# Nanobody design against a FeoA-like protein

The target was a ferrous iron transporter FeoA-like domain-containing protein from unclassified Lachnospiraceae, possibly just one domain of it. The site examined here spanned helices, strands and neighbouring loops.

Target sequence: MEEMGKKTVSLDRLKPGEKGWIKELLLEERTGRKLEDMGFQRGRPVECAYQSPWGDPAAYYVMGALVAIRRGEAGRIQVEIESGMENGVK

Starting nanobody (VHH): QVQLQESGGGLVQAGGSLRLSCAASGSSISSYLMGWYRQAPGKQRELVAVIGGGHAQYADSVKGRFTISRDNAKNTVYLQMDSLRPEDTAVYYCNAVDLYFPGPSYWGQGTQVTVSS

Backbone model:
């Protein structure tokens, strides 16, 4: 059986220091390909490194790179988190 | 492209202060998210502080002790480190993130900070 504690949230819900694993990119093809080329691929770990005071933009640590992403795009990236982790989900 | 050069590291006693500088060239830092990260031996690199749009954010472990600032006229970012502790010992890296284009950020080569008890 799969572990029951996994949750899916959008990337923009991760607060600084919180992390998860990329599940799916729900972006139009051109934007999705650019992000995949930078390491936003299914199964890859991602961590929120910075969130501006207004929540936009934020910077994420993926595959050894820090990438700035606007909230609209981050909101279309699904991320899995494990239960019992404080990954900024309410 | 932006190039970053850190300076100001060294050996300091616990309770002391250091000021790190990160001089940038190649582009104005005014449009970048500028930051300081640190890596202690055997640990992953961690965020210390970032500054963008005049707003700063800090890791909980350094709040109230460290201050990030920048001087756009000198194209330089600073990290004022007060009340230093042995656990602040690390290589400190300057970082610049382009806010207009997704992509890899730019890193300096790092400066060693060693805090002795």
């Amino acid at each position: 059986m799969e572990e029951m504690g996994k949750k899916t949230v959008s990337l923009d819900r991760l607060k600084p220091g919180e992390k998860g694993w990329i599940k799916e990119l729900l972006l139009e093809e051109r934007t999705g390909r650019k992000l995949e080329d930078m390491g936003f691929q299914r199964g890859r770990p991602v961590e929120c490194a910075y969130q501006s005071p207004w929540g936009d933009p934020a910077a994420y640590y993926v595959m050894g790179a820090l990438v700035a992403i606007r909230r609209g795009e981050a909101g279309r990236i699904q991320v899995e988190i494990e239960s019992g982790m404080e990954n900024g989900v309410k | 492209q932006v190039q970053l050069q850190e300076s100001g590291g060294g050996l300091v006693q616990a309770g002391g202060s250091l000021r790190l500088s990160c001089a940038a060239s190649g582009s104005s830092i005014s449009s970048y998210l500028m930051g300081w990260y640190r890596q202690a031996p055997g640990k992953q690199r961690e965020l210390v502080a970032v500054i963008g749009g005049g707003h700063a954010q800090y890791a909980d472990s350094v709040k109230g002790r460290f201050t990030i600032s920048r001087d756009n006229a000198k194209n330089t970012v600073y990290l004022q480190m007060d009340s230093l502790r042995p656990e602040d010992t690390a290589v400190y890296y300057c970082n610049a993130v382009d806010l207009y284009f997704p992509g890899p950020s730019y890193w300096g080569q790092g400066t060693q900070v060693t805090v002795s008890s």

Residues are numbered sequentially along each chain, without an antibody scheme. All structures and effects on binding came from a prediction model's assessment of the interface, and none was measured. Each mutant was built on the best design so far, the current lead, and compared with it.

## 1. V50D

The CDR2 swap V50D was predicted to be harmful. Neither the starting nanobody nor the mutant docked convincingly, so contacts could not explain the result. Val50 stayed.

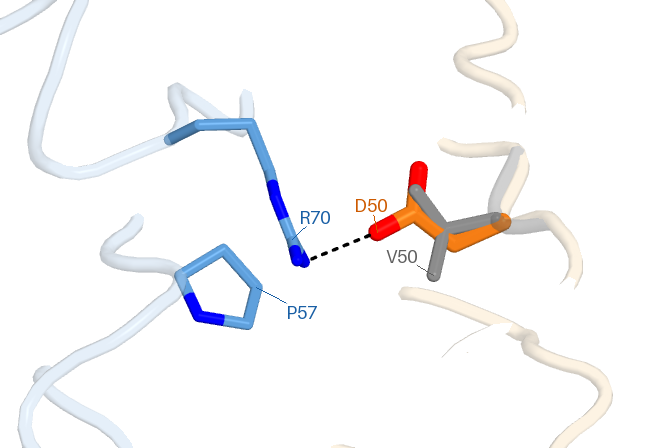
V50D near target Pro57 and Arg70, with the old binder laid onto the new pose (old side chain gray, new orange, target residues blue). Dashes in these pictures mark polar contacts in a single prediction; the text counts only contacts that most of the models share.

## 2. F101I and P102L

Swapping F101I and P102L into CDR3 gave a mutant that was superior by the score. The start had no reliable placement, but now binder Leu102 lay against target Lys34, Leu35 and Met38, a helical patch whose nonpolar atoms suit leucine. Ile101 made no consistent contact. That suggested Leu102 mattered more, although the swaps were not separated. This mutant became the current lead.

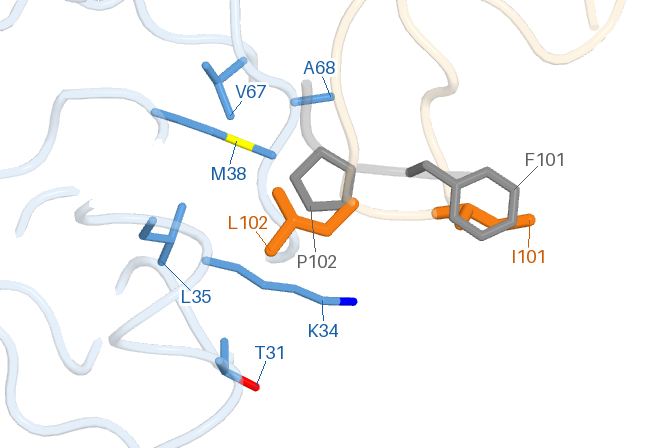
F101I and P102L with target Lys34, Leu35 and Met38.

## 3. H55N

H55N, in CDR2, was predicted to be helpful. The histidine had simply rested on target Tyr50. Asparagine kept that contact, reached target Pro53 and hydrogen-bonded to target Tyr50 and the Gln51 backbone, so its small amide probably suited this partly polar spot. Binder Arg45 also gained a hydrogen bond to the backbone of target Gly64, while the backbone of binder Gly52 lost one to target Tyr50. The swap was kept.

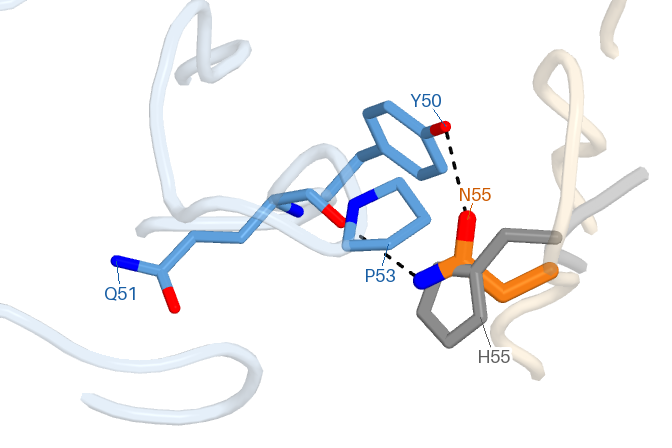
H55N with target Tyr50, Gln51 and Pro53.

## 4. L33M and G103T

Together, L33M in CDR1 and G103T in CDR3 were predicted to be very harmful. In the current lead, binder Leu33 sat against target Tyr50 and binder Gly103 grazed target Met38. The mutant could not be placed reliably. A more flexible side chain at 33 or added bulk at 103 may have been responsible, and both were dropped.

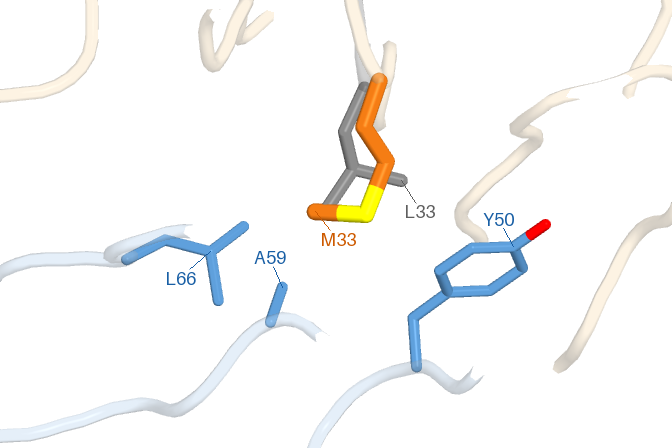
L33M with target Tyr50, Ala59 and Leu66.

## 5. G52D and L99E

The mutant carrying G52D in CDR2 and L99E in CDR3 was far inferior by the score. Binder Gly52 had brushed target Tyr50, and binder Leu99 had leaned on target Pro57. No dependable pose remained. Placing acids beside these largely nonpolar rings was plausibly costly, though neither swap was tested alone, and neither was kept.

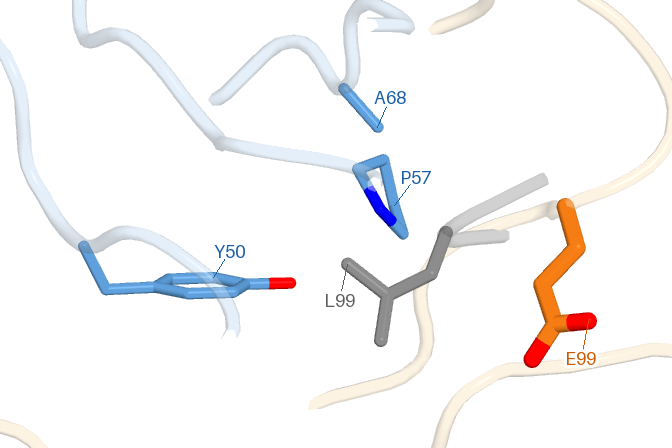
L99E with target Tyr50, Pro57 and Ala68.

## 6. Y100G

The model predicted Y100G, in CDR3, to be harmful. Binder Tyr100 had packed against target Pro57, whereas glycine made no lasting contact. Aromatic rings pair well with proline, and losing that surface was the likely cost. Tyr100 was retained.

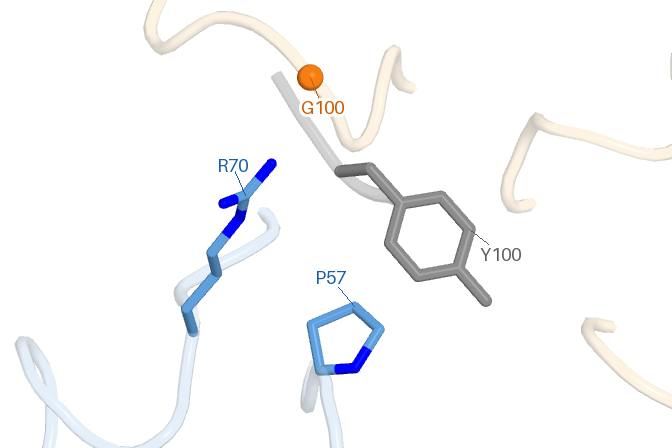
Y100G with target Pro57 and Arg70.

## 7. V97L and L102V

Combining the CDR3 swaps V97L and L102V was predicted to be very harmful. Binder Leu97 kept valine's contacts with target Leu66 and Ala68 and added Val67, but binder Val102 lost hold of the helix that leucine had touched. The framework suffered too: binder Tyr37 and Arg45 lost their hydrogen bonds to the backbones of target Leu66 and Gly64, and binder Leu47 left target Leu66. Valine may have been too short at 102, or leucine too bulky at 97. The current lead stood.

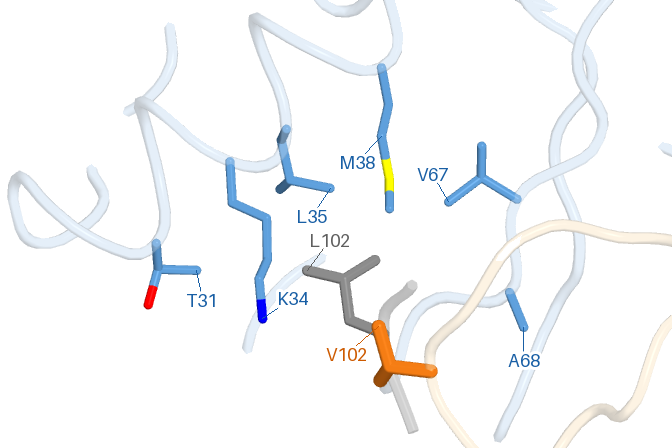
L102V with target Lys34, Leu35 and Met38.

## 8. L99Y and S105Q

With L99Y and S105Q in CDR3, the mutant was inferior by the score. Binder Tyr99 touched target Pro57 as leucine had, and binder Gln105 hydrogen-bonded to the backbone of target Leu66, which serine had only skimmed. However, binder Tyr100 came off target Pro57, perhaps displaced by the new ring beside it. Both swaps were discarded.

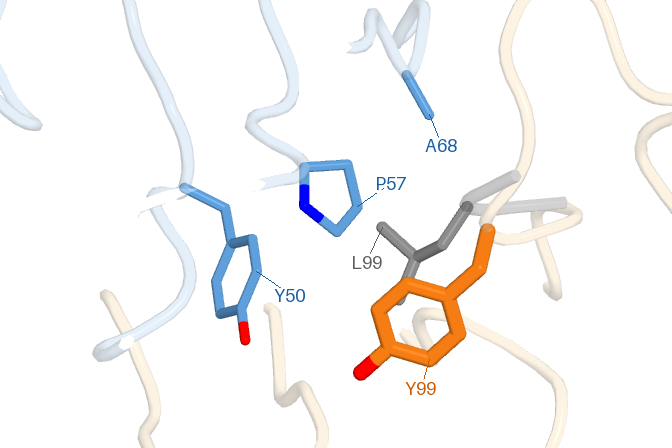
L99Y with target Tyr50, Pro57 and Ala68.

## 9. N55Y

N55Y, in CDR2, was predicted to be harmful. Tyrosine still packed against target Tyr50 and Pro53 but lacked asparagine's hydrogen bonds to target Tyr50 and Gln51. Binder Gly52 regained its backbone bond to target Tyr50 and binder Tyr100 reached target Arg70, apparently without making up the loss. Like histidine, this ring seemed a poorer fit than the amide, so Asn55 stayed.

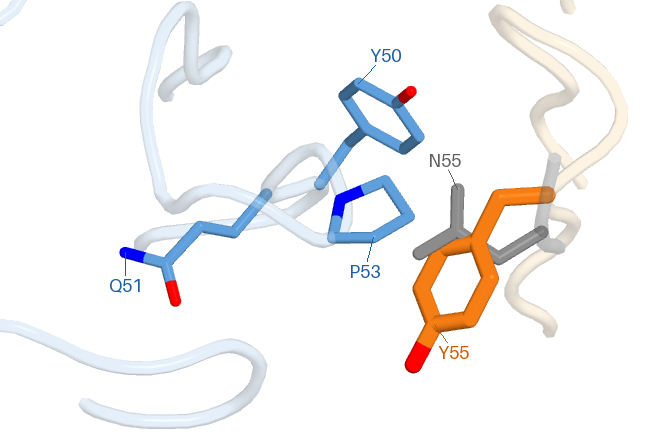
N55Y with target Tyr50, Gln51 and Pro53.

## 10. Q57W and L99W

Introducing Q57W in CDR2 and L99W in CDR3 left the mutant far inferior by the score. Binder Gln57 had contacted target Pro16 and Tyr50, and binder Leu99 had contacted target Pro57. With the tryptophans, the docking became uncertain. One or both may have been too large, and neither was carried forward.

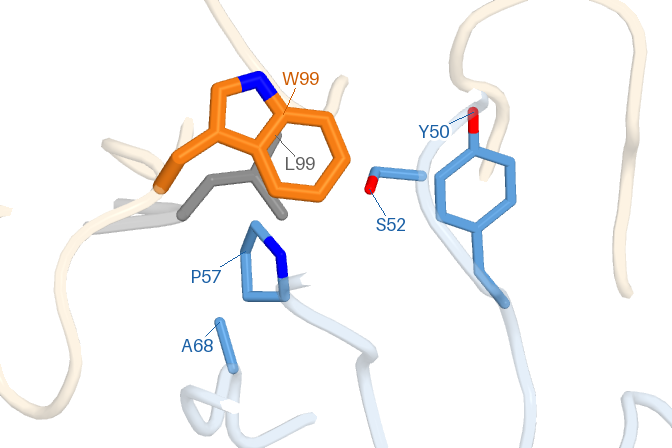
L99W with target Tyr50, Ser52, Pro57 and Ala68.

## 11. L102Y

The CDR3 swap L102Y was predicted to be harmful. Tyrosine kept leucine's contacts with target Leu35 and Met38, gave up Lys34, and reached Thr31, Ile69 and Glu73. Meanwhile binder Tyr100 lost target Pro57, suggesting that the larger ring shifted the loop. Touching more residues did not mean a better fit, and Leu102 remained.

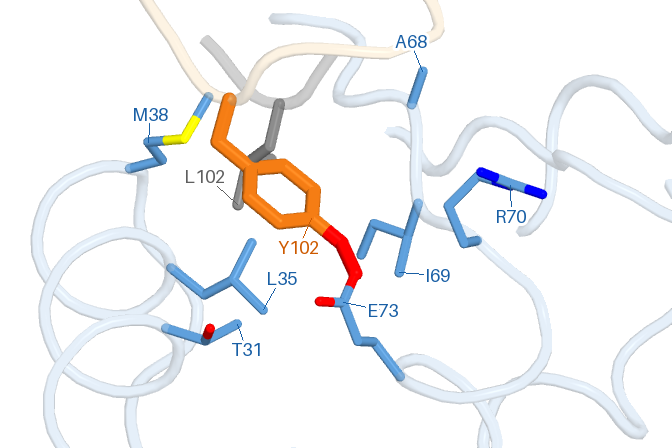
L102Y with target Thr31, Leu35, Met38, Ile69 and Glu73.

## 12. Y100I

Y100I, in CDR3, proved inferior by the score. Isoleucine did not maintain tyrosine's contact with target Pro57, and binder Arg45 lost its bond to the backbone of target Gly64. Taken with the glycine mutant, this suggested that position 100 needed the reach or flat face of a ring, beyond hydrophobicity alone. Tyrosine was kept.

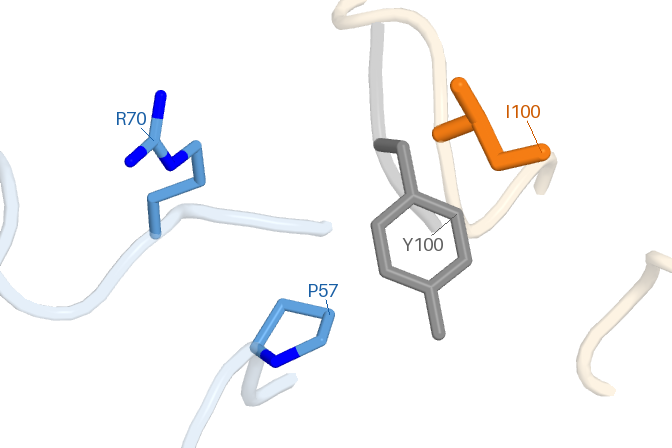
Y100I with target Pro57 and Arg70.

## 13. G53V and G54Q

The CDR2 pair G53V and G54Q was predicted to be harmless, leaving things about level. Binder Val53 grazed target Tyr50 as glycine had, and binder Gln54 just reached target Pro53, where glycine had no regular partner. The loop seemed to have room for these side chains but gained little from them. The current lead was unchanged.

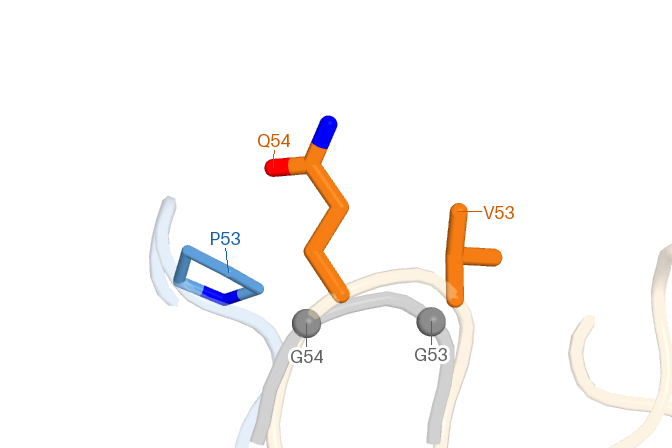
G53V and G54Q with target Pro53.

## 14. G53N and N55G

Making G53N and N55G together in CDR2 was predicted to be helpful. Binder residue 53, previously only brushing target Tyr50, now packed against target Pro53, and the backbones of binder Asn53 and Gly54 both hydrogen-bonded to target Tyr50. In exchange, Gly55 gave up asparagine's bonds and barely met that tyrosine, and binder Gln57 left target Pro16 and Tyr50. The loop appeared to have found a better grip through its main chain, possibly aided by glycine's flexibility. Both swaps entered the current lead.

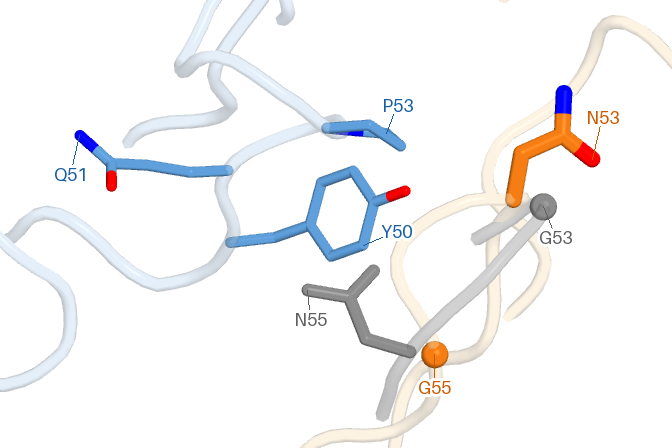
G53N and N55G with target Tyr50, Gln51 and Pro53.

## 15. L33W and D98G

L33W in CDR1 with D98G in CDR3 was predicted to be very harmful. Binder Leu33 had rested on target Tyr50, while binder Asp98 had only skimmed target Ala68. The mutant had no trustworthy pose. Tryptophan may have crowded the target tyrosine, or glycine may have loosened CDR3. Neither swap was kept.

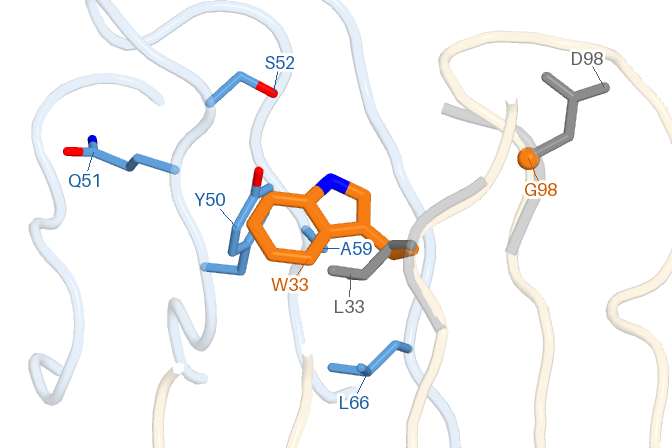
L33W and D98G near target Tyr50, Gln51, Ser52, Ala59 and Leu66, with the mutant laid onto the earlier design's pose.

## 16. N53D and D98H

The mutant with N53D in CDR2 and D98H in CDR3 was superior by the score. Binder Asp53 preserved asparagine's backbone bond to target Tyr50 and its packing against target Pro53. Binder His98, like the aspartate before it, barely met target Ala68. The one gain was between binder Val97 and target Val67, so contacts explained little of the result. This became the current lead.

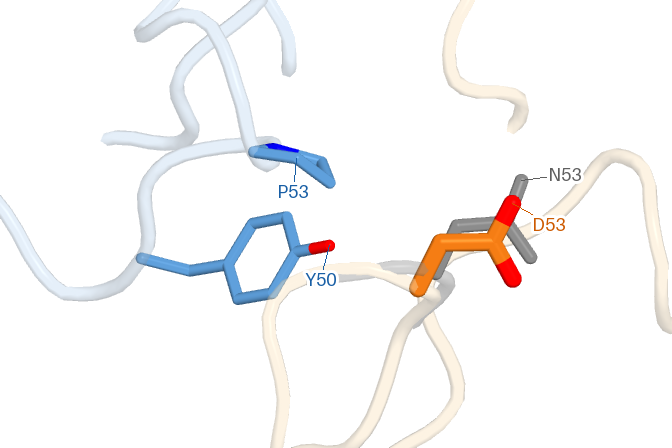
N53D with target Tyr50 and Pro53.

## 17. G55N and L99I

G55N in CDR2 plus L99I in CDR3 came out inferior by the score. Binder Ile99 kept leucine's contact with target Pro57. Binder Asn55 recovered its packing and its bonds to target Tyr50 and Gln51, binder Val50 reached target Leu66, and binder Gln57 reached target Pro16 and Ala49. But binder Asp53 and Gly54 lost their backbone bonds to target Tyr50, and Asp53 left target Pro53. The two CDR2 arrangements seemed to compete, though L99I may also have contributed. Both swaps were dropped.

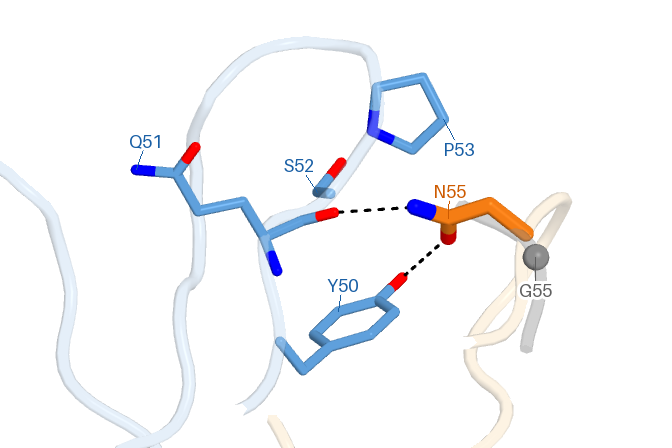
G55N with target Tyr50, Gln51, Ser52 and Pro53.

## What the target wants from a binder

The best design overall was mutant 16, carrying G53D, H55G, D98H, F101I and P102L. It was far superior to the start by the score, with a confidently predicted interface.

Final nanobody: QVQLQESGGGLVQAGGSLRLSCAASGSSISSYLMGWYRQAPGKQRELVAVIGDGGAQYADSVKGRFTISRDNAKNTVYLQMDSLRPEDTAVYYCNAVHLYILGPSYWGQGTQVTVSS

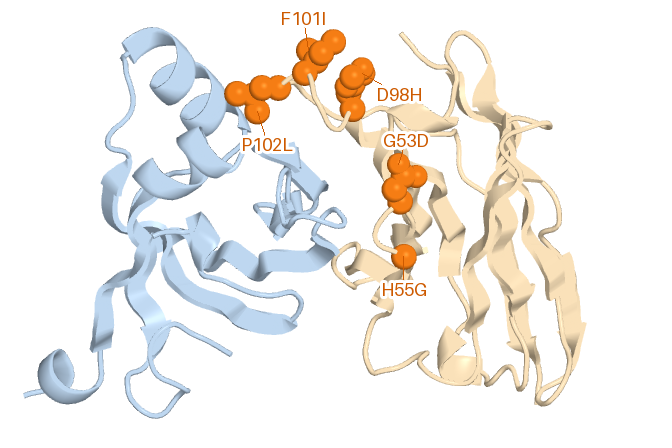
The final complex, with the target pale blue, the binder pale orange and side chains that differ from the start as orange spheres.

In CDR3, the predictions favored leucine at 102 against the target's Lys34, Leu35 and Met38, and Leu99 with an aromatic Tyr100 against target Pro57. The compact Val97 covered target Leu66, Val67 and Ala68.

Target Tyr50 was modelled with nonpolar packing from binder Leu33 and Val50 and backbone hydrogen bonds from binder Asp53 and Gly54. That arrangement went with a small polar residue at 53, against target Pro53, and glycine at 55. The framework also contributed: binder Tyr37 packed against target Tyr61 and Ala65 and bonded to the Leu66 backbone, binder Leu47 covered target Tyr61 and Leu66, and the backbone of binder Arg45 bonded to target Tyr61.

The predictions disfavored tyrosine at binder positions 55 and 102, and glycine or isoleucine at 100. Every mutant that replaced binder Leu33 or Leu99, or put valine at 102, also fared worse, though always alongside a second swap. Extra contacts were best avoided when they cost the packing on target Pro57 or the backbone bonds to target Tyr50.